Substitutions in a nanobody against an Arenimonas OmpA family protein

The target is an OmpA family protein from Arenimonas sp., possibly a single domain of it: MLLLLSTVPAQALACDSQGGYVQDANLYYELGSSTLTSSGRQTLEMVAAQAKGCEVLVIVSGHVDASELESNPGLSQARIDDVRTQLLAKGFAEDDFIVRDRKFDSPARPTGPGVREPLNRRAGLVFVVF

The starting nanobody, numbered sequentially like the target, is: EVQLVESGGGLVQTGGSLRLSCTASGSDIDLVLMGWYRQVPGTQYELVAGIRITGKTRYEDSVKGRFTISRDNAKNTLYLQMNSLKPEDTGMYYCAGFSLDTLRRSWGQGTQVTVSS

The predicted pose of the binder on its target:
């Protein structure tokens, strides 16, 4: 069994000084695209709402599957840009982002070259409070 | 893995000062967020002060103007200068850091600060 996908907890982020809370989510994308799947959109809306009003550091990591690596250069960055743009539109501050363009360096599921893998077509999103 | 070691705690009189240090070592020490937390006896842990790798800081309201957080990235060391100490500042002080490489927060073992009246 490969590593299970993390699910977003139902509880809102703790914005208080006792929290130190870290929220971790994966946002999945359509093949060859920077368009989120329906579940990816739902996850983004949920985690953004949970973090709204919190002073957070936002870490966005971009990924592709092996089939996308050569055929769509820059796709992992485009996925980062998509998430960042949507979060900025929701009121997150521009100077609160750290981005990591991982390409195929950190797949959720290791595969051979050229292999399509929906779990690798993702942006990783981490909210970190103080 | 990151190891954090605190030092500089001790016994001090009301109105006194202490300087806490926290040195990070080990692998994957790209710590983009560091902070000092304290546990006052009979209470929950609370953030005292935090600092991002960019220098952006946050302080608990009760320590603003008295405590100063800073970091020396060349030495991988976090500092907390604590001035005008009060008995209410008594507690165990923990250093914590969040690694960009592992996406995890690591904690030190703590250093005791005791402020006598």
């Amino acid at each position: 069994m490969l590593l299970l996908l993390s699910t977003v907890p139902a509880q809102a982020l703790a914005c208080d000084s006792q929290g130190g809370y870290v929220q971790d989510a994966n946002l999945y994308y359509e093949l060859g695209s920077s368009t989120l799947t329906s579940s990816g959109r739902q996850t983004l809306e949920m985690v953004a709402a949970q973090a709204k009003g919190c002073e957070v550091l936002v870490i966005v990591s971009g990924h592709v599957d092996a089939s996308e690596l050569e055929s769509n250069p820059g796709l992992s960055q485009a996925r980062i840009d998509d998430v960042r743009t949507q979060l900025l539109a929701k009121g997150f501050a521009e100077d609160d982002f750290i981005v990591r363009d991982r390409k195929f360096d950190s797949p959720a599921r290791p595969t051979g070259p050229g292999v399509r893998e929906p779990l690798n077509r993702r942006a990783g999103l981490v909210f970190v409070v103080f | 893995e990151v190891q954090l070691v605190e030092s500089g705690g001790g016994l001090v009189q009301t109105g006194g000062s202490l300087r806490l240090s926290c040195t990070a070592s080990g692998s994957d020490i790209d710590l983009v967020l560091m902070g000092w937390y304290r546990q006052v006896p009979g209470t929950q842990y609370e953030l005292v002060a935090g600092i991002r790798i960019t220098g952006k800081t946050r302080y608990e309201d009760s320590v603003k103007g008295r405590f100063t957080i800073s970091r020396d990235n060349a030495k991988n060391t976090l500092y907390l200068q604590m001035n005008s100490l009060k008995p209410e500042d008594t507690g165990m002080y923990y250093c914590a850091g969040f690694s960009l490489d592992t996406l995890r927060r690591s904690w030190g073992q703590g250093t005791q600060v005791t402020v006598s009246s």

All structures, and all gains, losses and neutral effects described here, are computed estimates rather than measurements.

Trial 1 introduces Lys56Arg+Arg105Trp into the binder, and predicted binding is stronger. In CDR2, Arg56 keeps the lysine's salt bridges with target Glu55 and Asp96 and adds one with Asp95. In CDR3, Trp105 retains the contacts with target Gly20, including a backbone hydrogen bond, and trades a hydrogen bond to Val129 for packing on Val128. A broad guanidinium group plausibly suits the acidic patch, and an indole the nonpolar strand, although their contributions cannot be separated. Both substitutions are carried forward.

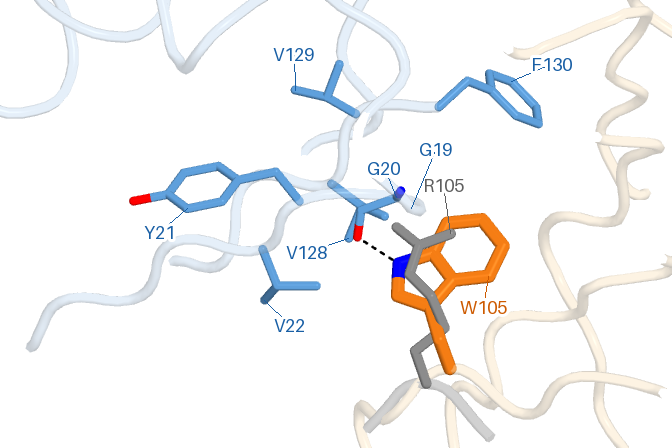
Arg105Trp is shown near target Gly20, Val128 and Val129, with the old side chain gray, the new one orange and target residues blue. Only one of the repeated predictions is pictured each time, with dashes for its possible hydrogen bonds; the text counts only contacts that most of the models share.

Trial 2, Val32Trp+Arg56Tyr+Arg58Lys, gives much weaker predicted binding than the best design so far. Tyr56 only grazes target Glu55, and the arginine's salt bridges disappear. In CDR1, Trp32 packs on target Ile98 but no longer on Leu57. Lys58 gains a salt bridge with Glu55, which apparently cannot offset these losses. The set is discarded.

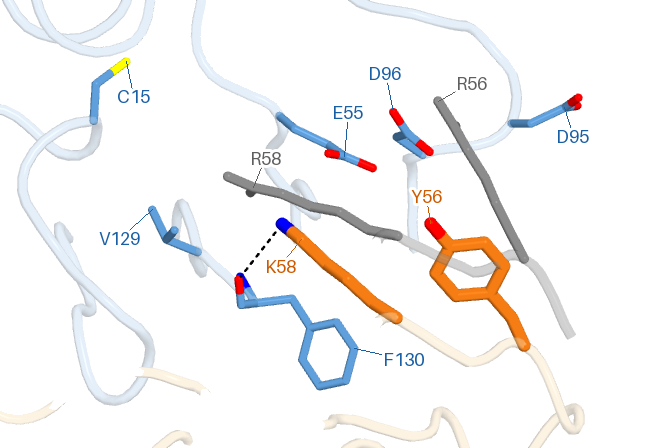
Arg58Lys and Arg56Tyr are shown with target Glu55, Asp95 and Asp96.

Trial 3 makes Phe98Trp+Leu100Gln in CDR3, and predicted binding is again much weaker. Trp98 keeps the phenylalanine's contacts with target Val22, Ile59 and Val128 and also reaches Val126. Gln100, however, loses the leucine's packing on target Ile59 and only brushes Ile98 and Arg100, while binder Trp105 loses its hydrogen bond to target Gly20. A polar amide may be a poor match for this hydrophobic surface, and the larger ring may disturb the loop. Neither is kept.

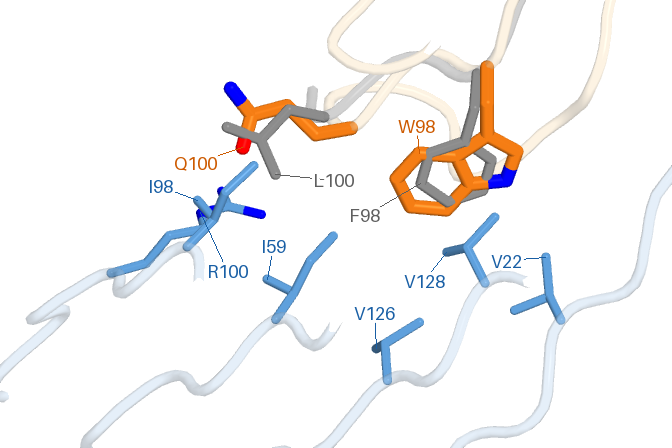
Phe98Trp and Leu100Gln are shown with target Val22, Ile59, Ile98, Arg100, Val126 and Val128.

In trial 4, Phe98Tyr+Leu100Met also leaves predicted binding much weaker. Met100 touches the same target residues as leucine, and Tyr98 stays on target Ile59 and Val128 but loses Val22. A hydroxyl among nonpolar side chains, or the flexibility of methionine, could be costly, but the small change in contacts does not explain so large a drop. The pair is dropped.

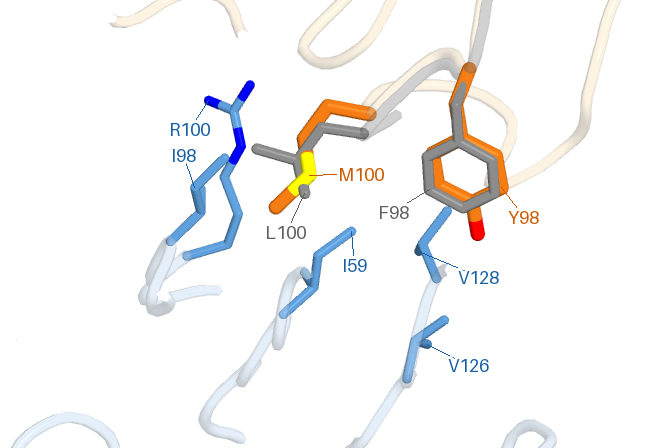
Phe98Tyr and Leu100Met are shown with target Ile59, Ile98, Arg100 and Val128, with the old binder laid onto the new pose.

Trial 5 combines Met34Arg+Arg58Tyr+Asp101Ser, and predicted binding is far weaker. Arg34 packs on target Phe130, which methionine only grazed, while Tyr58 and Ser101 make no lasting contact. Binder Val32 loses target Leu57 and Ile98, and binder Leu33 loses Leu57, although binder Ile53 now reaches both. Position 34 usually points into the nanobody core, so a charge there may displace CDR1. None of these is retained.

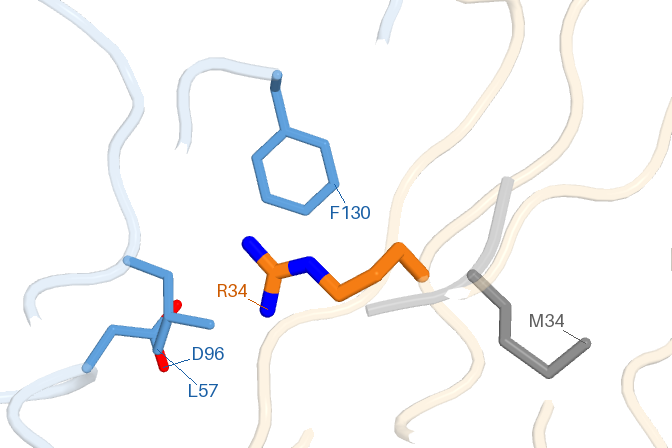
Met34Arg is shown with target Leu57, Asp96 and Phe130.

With Val32Ile+Arg56Ala+Phe98Leu in trial 6, predicted binding is much weaker. Ile32 preserves the valine's contacts, but Ala56 has neither the reach nor the charge to pair with the target's acidic residues. Leu98 holds only target Val128, giving up Val22 and Ile59, and binder Leu33 loses target Leu57 and Val128. Binder Arg52 and Arg58 form new hydrogen bonds to the target backbone, but these seem not to compensate for the lost charge pairing and packing. The best design so far stands.

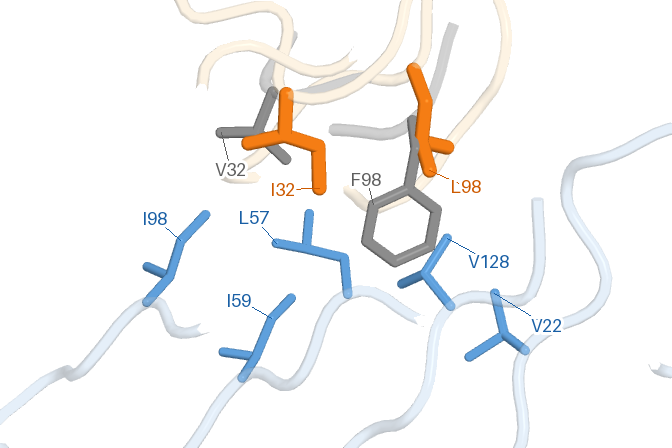
Phe98Leu and Val32Ile are shown with target Val22, Leu57, Ile59, Ile98 and Val128.

Trial 7 tests Val32Pro+Arg56Lys+Trp105Gln, for which predicted binding is weaker. Pro32 still packs on target Leu57 and Ile98, and Lys56 here keeps the arginine's salt bridges. The clearest change is at Gln105, which only skims target Gly19 and Gly20, without the tryptophan's hydrogen bond or its packing on Val128. This suggests that the aromatic surface is useful, though the other substitutions may share the cost. The set is not adopted.

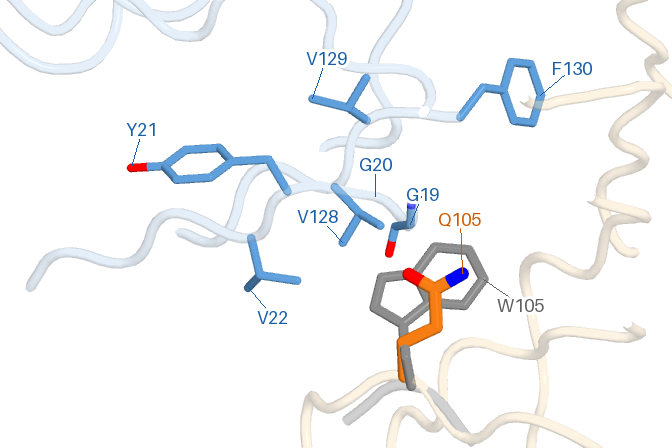
Trp105Gln is shown with target Gly19, Gly20 and Val128.

Trial 8 brings in Asp30Asn+Ile53Tyr, and predicted binding is stronger. Position 30 in CDR1 has no persistent target contact before or after. In CDR2, Tyr53 packs on target Ile98, where isoleucine made no stable contact. The ring plausibly extends the hydrophobic interface, but removing a negative charge from the binder could also help against a site with acidic residues. Both substitutions join the best design so far.

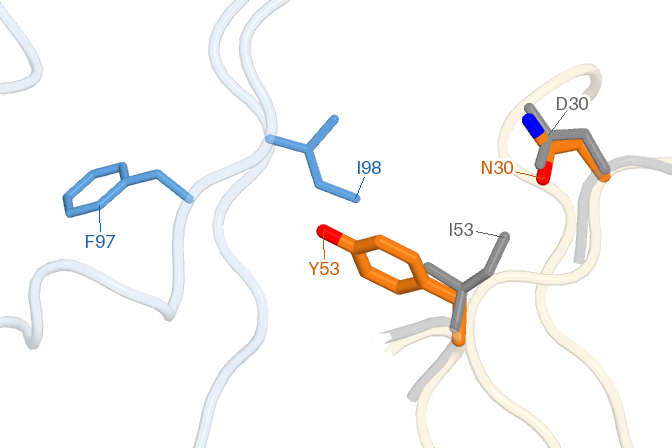
Ile53Tyr and Asp30Asn are shown with target Phe97 and Ile98.

In trial 9, Arg56Lys+Phe98Tyr makes predicted binding weaker. Lys56 now only brushes target Glu55 and Asp96, so lysine appears to hold the acidic patch less reliably than arginine. Tyr98 keeps the phenylalanine's contacts this time, although its hydroxyl may still be unwelcome among them, and binder Trp105 loses a contact with target Phe130. Arg56 and Phe98 remain in the binder.

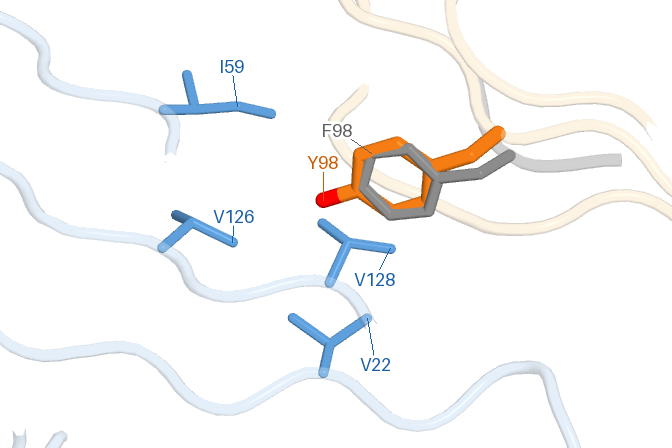
Phe98Tyr is shown with target Val22, Ile59, Val126 and Val128.

Trial 10, Asp28Gly+Arg58Lys, leaves predicted binding essentially unchanged. Position 28 in CDR1 does not engage the target with either residue. Arg58 forms a salt bridge with target Glu55 in the best design so far, whereas Lys58 only grazes it. This bridge may therefore contribute little, unless the other substitution masks its loss. The pair is not carried forward.

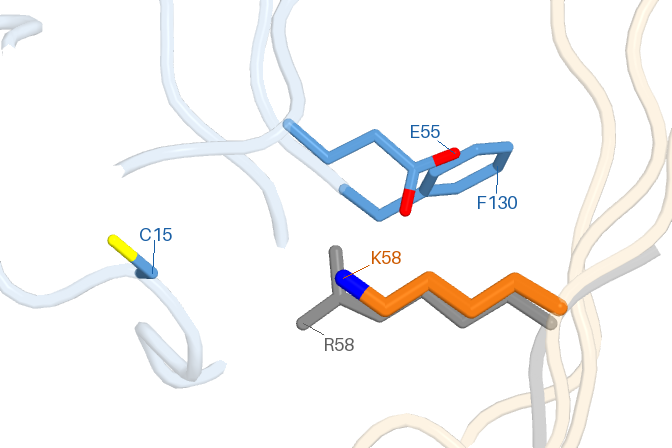
Arg58Lys is shown with target Cys15, Glu55 and Phe130.

For Leu33Asp+Phe98Leu, in trial 11, predicted binding is much weaker. Binder Leu33 packs on target Leu57, Val128 and Phe130, but Asp33 makes only marginal contact with Val128 and Phe130. Leu98 loses target Ile59, and the binder's framework residues Tyr37 and Leu47 come away from Phe130. A carboxylate facing nonpolar residues and a smaller side chain at 98 probably both erode the center of the interface. Both are rejected.

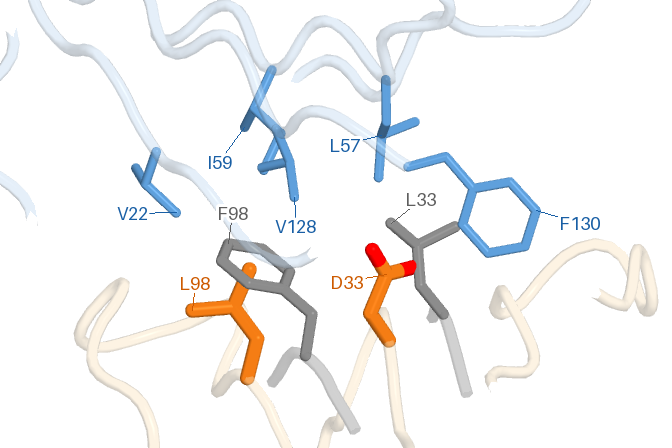
Phe98Leu and Leu33Asp are shown with target Val22, Leu57, Ile59, Val128 and Phe130.

Trial 12 places Gly50Ser+Tyr53Trp in CDR2, and predicted binding is weaker. Each new side chain gains contact: Ser50 packs on target Phe130, and Trp53 on target Leu57 as well as Ile98. Yet binder Val32 loses Leu57 and binder Tyr37 loses Phe130. The added bulk may simply displace neighbors that already fit well. Neither substitution is kept.

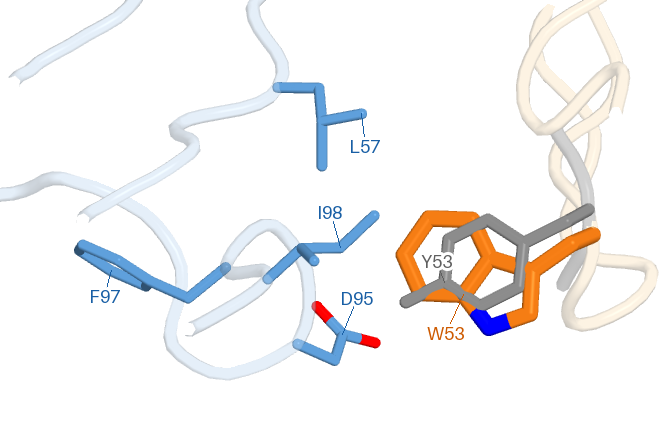
Tyr53Trp is shown with target Leu57, Asp95, Phe97 and Ile98.

Trial 13 makes Leu33Phe+Phe98Thr, and predicted binding is far weaker. The variant cannot be placed reliably on the target, so its contacts are unknown. The original binder residues meet at target Val128 and together cover Val22, Leu57, Ile59 and Phe130. Enlarging one while making the other small and polar may spoil that fit. The variant is set aside.

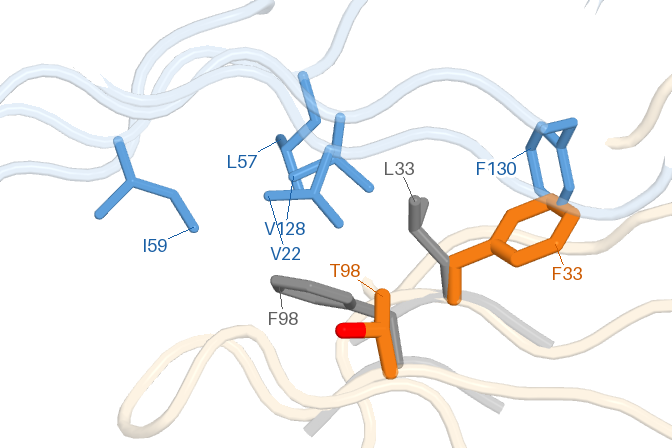
Leu33Phe and Phe98Thr are shown with target Val22, Leu57, Ile59, Val128 and Phe130, with the variant laid onto the earlier design's pose.

Trial 14 combines Ile29Leu+Thr54Asp+Arg58Lys, and predicted binding is stronger. Positions 29 and 54 have no sustained target contact before or after, and Lys58 keeps the salt bridge with target Glu55. Elsewhere, binder Arg52 moves its hydrogen bond from the backbone of target Val56 to that of Asp95 and packs on Phe130, while binder Leu103 gains target Ile59. The substituted residues' own contacts do not explain the gain, which may reflect a subtle resettling of the loops. All three are carried forward.

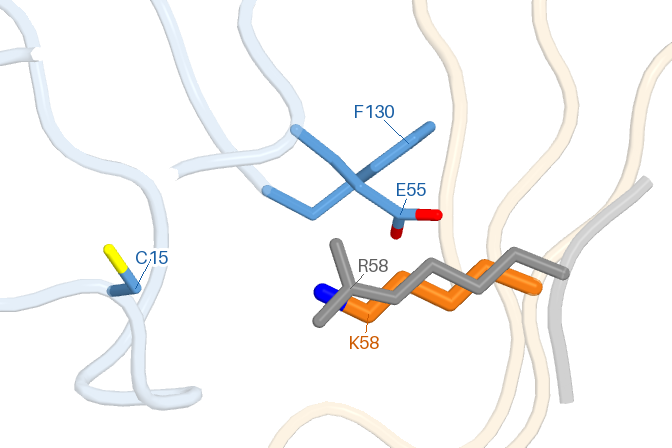
Arg58Lys is shown with target Cys15, Glu55 and Phe130.

In trial 15, Leu100Arg+Asp101Thr gives much weaker predicted binding. The binder's new Arg100 stays on target Ile98 and makes backbone hydrogen bonds with target Val99 and Arg100, but no longer packs on target Ile59 or Arg100. Thr101, like the aspartate, hardly touches the target. Binder Arg56 and Lys58 lose their salt bridges to target Asp95 and Glu55, respectively. Lost hydrophobic packing and a positive charge beside the target's own arginine are plausible causes. The pair is discarded.

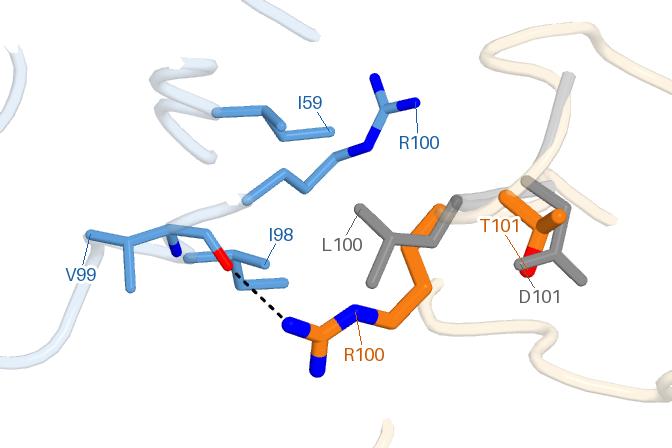
Leu100Arg and Asp101Thr are shown with target Ile59, Ile98, Val99 and Arg100.

Trial 16, Arg52Asn+Leu100Ile, yields weaker predicted binding. Asn52 makes no lasting contact, forfeiting the arginine's salt bridge with target Asp96, hydrogen bond to Asp95 and packing on Phe130. Ile100 keeps the leucine's contacts and adds a backbone hydrogen bond to target Arg100. Shortening and neutralizing position 52 is the likelier cause, though binder Val32, Arg56 and Leu103 lose contacts too. Neither substitution is adopted.

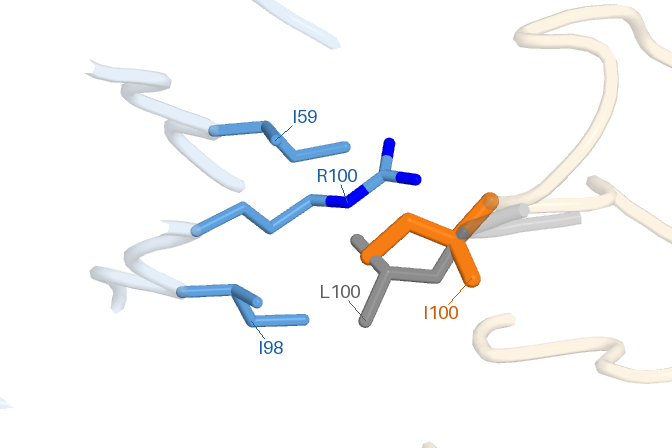
Leu100Ile is shown with target Ile59, Ile98 and Arg100.

The overall best design comes from trial 14 and carries Ile29Leu+Asp30Asn+Ile53Tyr+Thr54Asp+Lys56Arg+Arg58Lys+Arg105Trp. Its predicted binding is much stronger than that of the starting design, and its interface is modelled with confidence.

Its sequence is: EVQLVESGGGLVQTGGSLRLSCTASGSDLNLVLMGWYRQVPGTQYELVAGIRYDGRTKYEDSVKGRFTISRDNAKNTLYLQMNSLKPEDTGMYYCAGFSLDTLRWSWGQGTQVTVSS

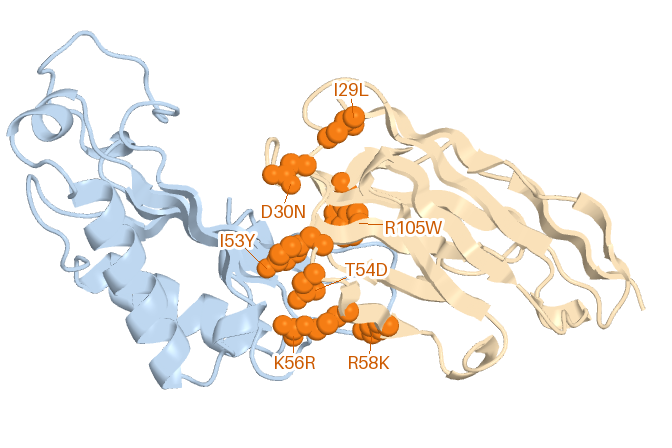
The whole final complex is shown with the target pale blue, the binder pale orange and the side chains that differ from the start as orange spheres.

The predictions favor a binder that covers the target's hydrophobic strands with closely fitting nonpolar side chains. Binder Leu33 lies on target Leu57, Val128 and Phe130, binder Phe98 on target Val22, Ile59 and Val128, and binder Leu100 on target Ile59, Ile98 and Arg100. Every variant that alters one of these is predicted to bind more weakly, although none alters it alone. Around them, the binder is best served by a compact Val32, aromatic Tyr53 on target Ile98 and aromatic Trp105 on target Gly20 and Val128, with framework Tyr37 and Leu47 against target Phe130.

At the acidic edge, the predictions favor long, positively charged side chains: binder Arg52 and Arg56 for target Asp95 and Asp96, and, less critically, lysine or arginine at 58 for target Glu55. They disfavor neutral residues at binder positions 52 and 56, polar or charged residues at 33, 98 and 100, a charge at 34, and extra bulk that gains contacts at the expense of its neighbors.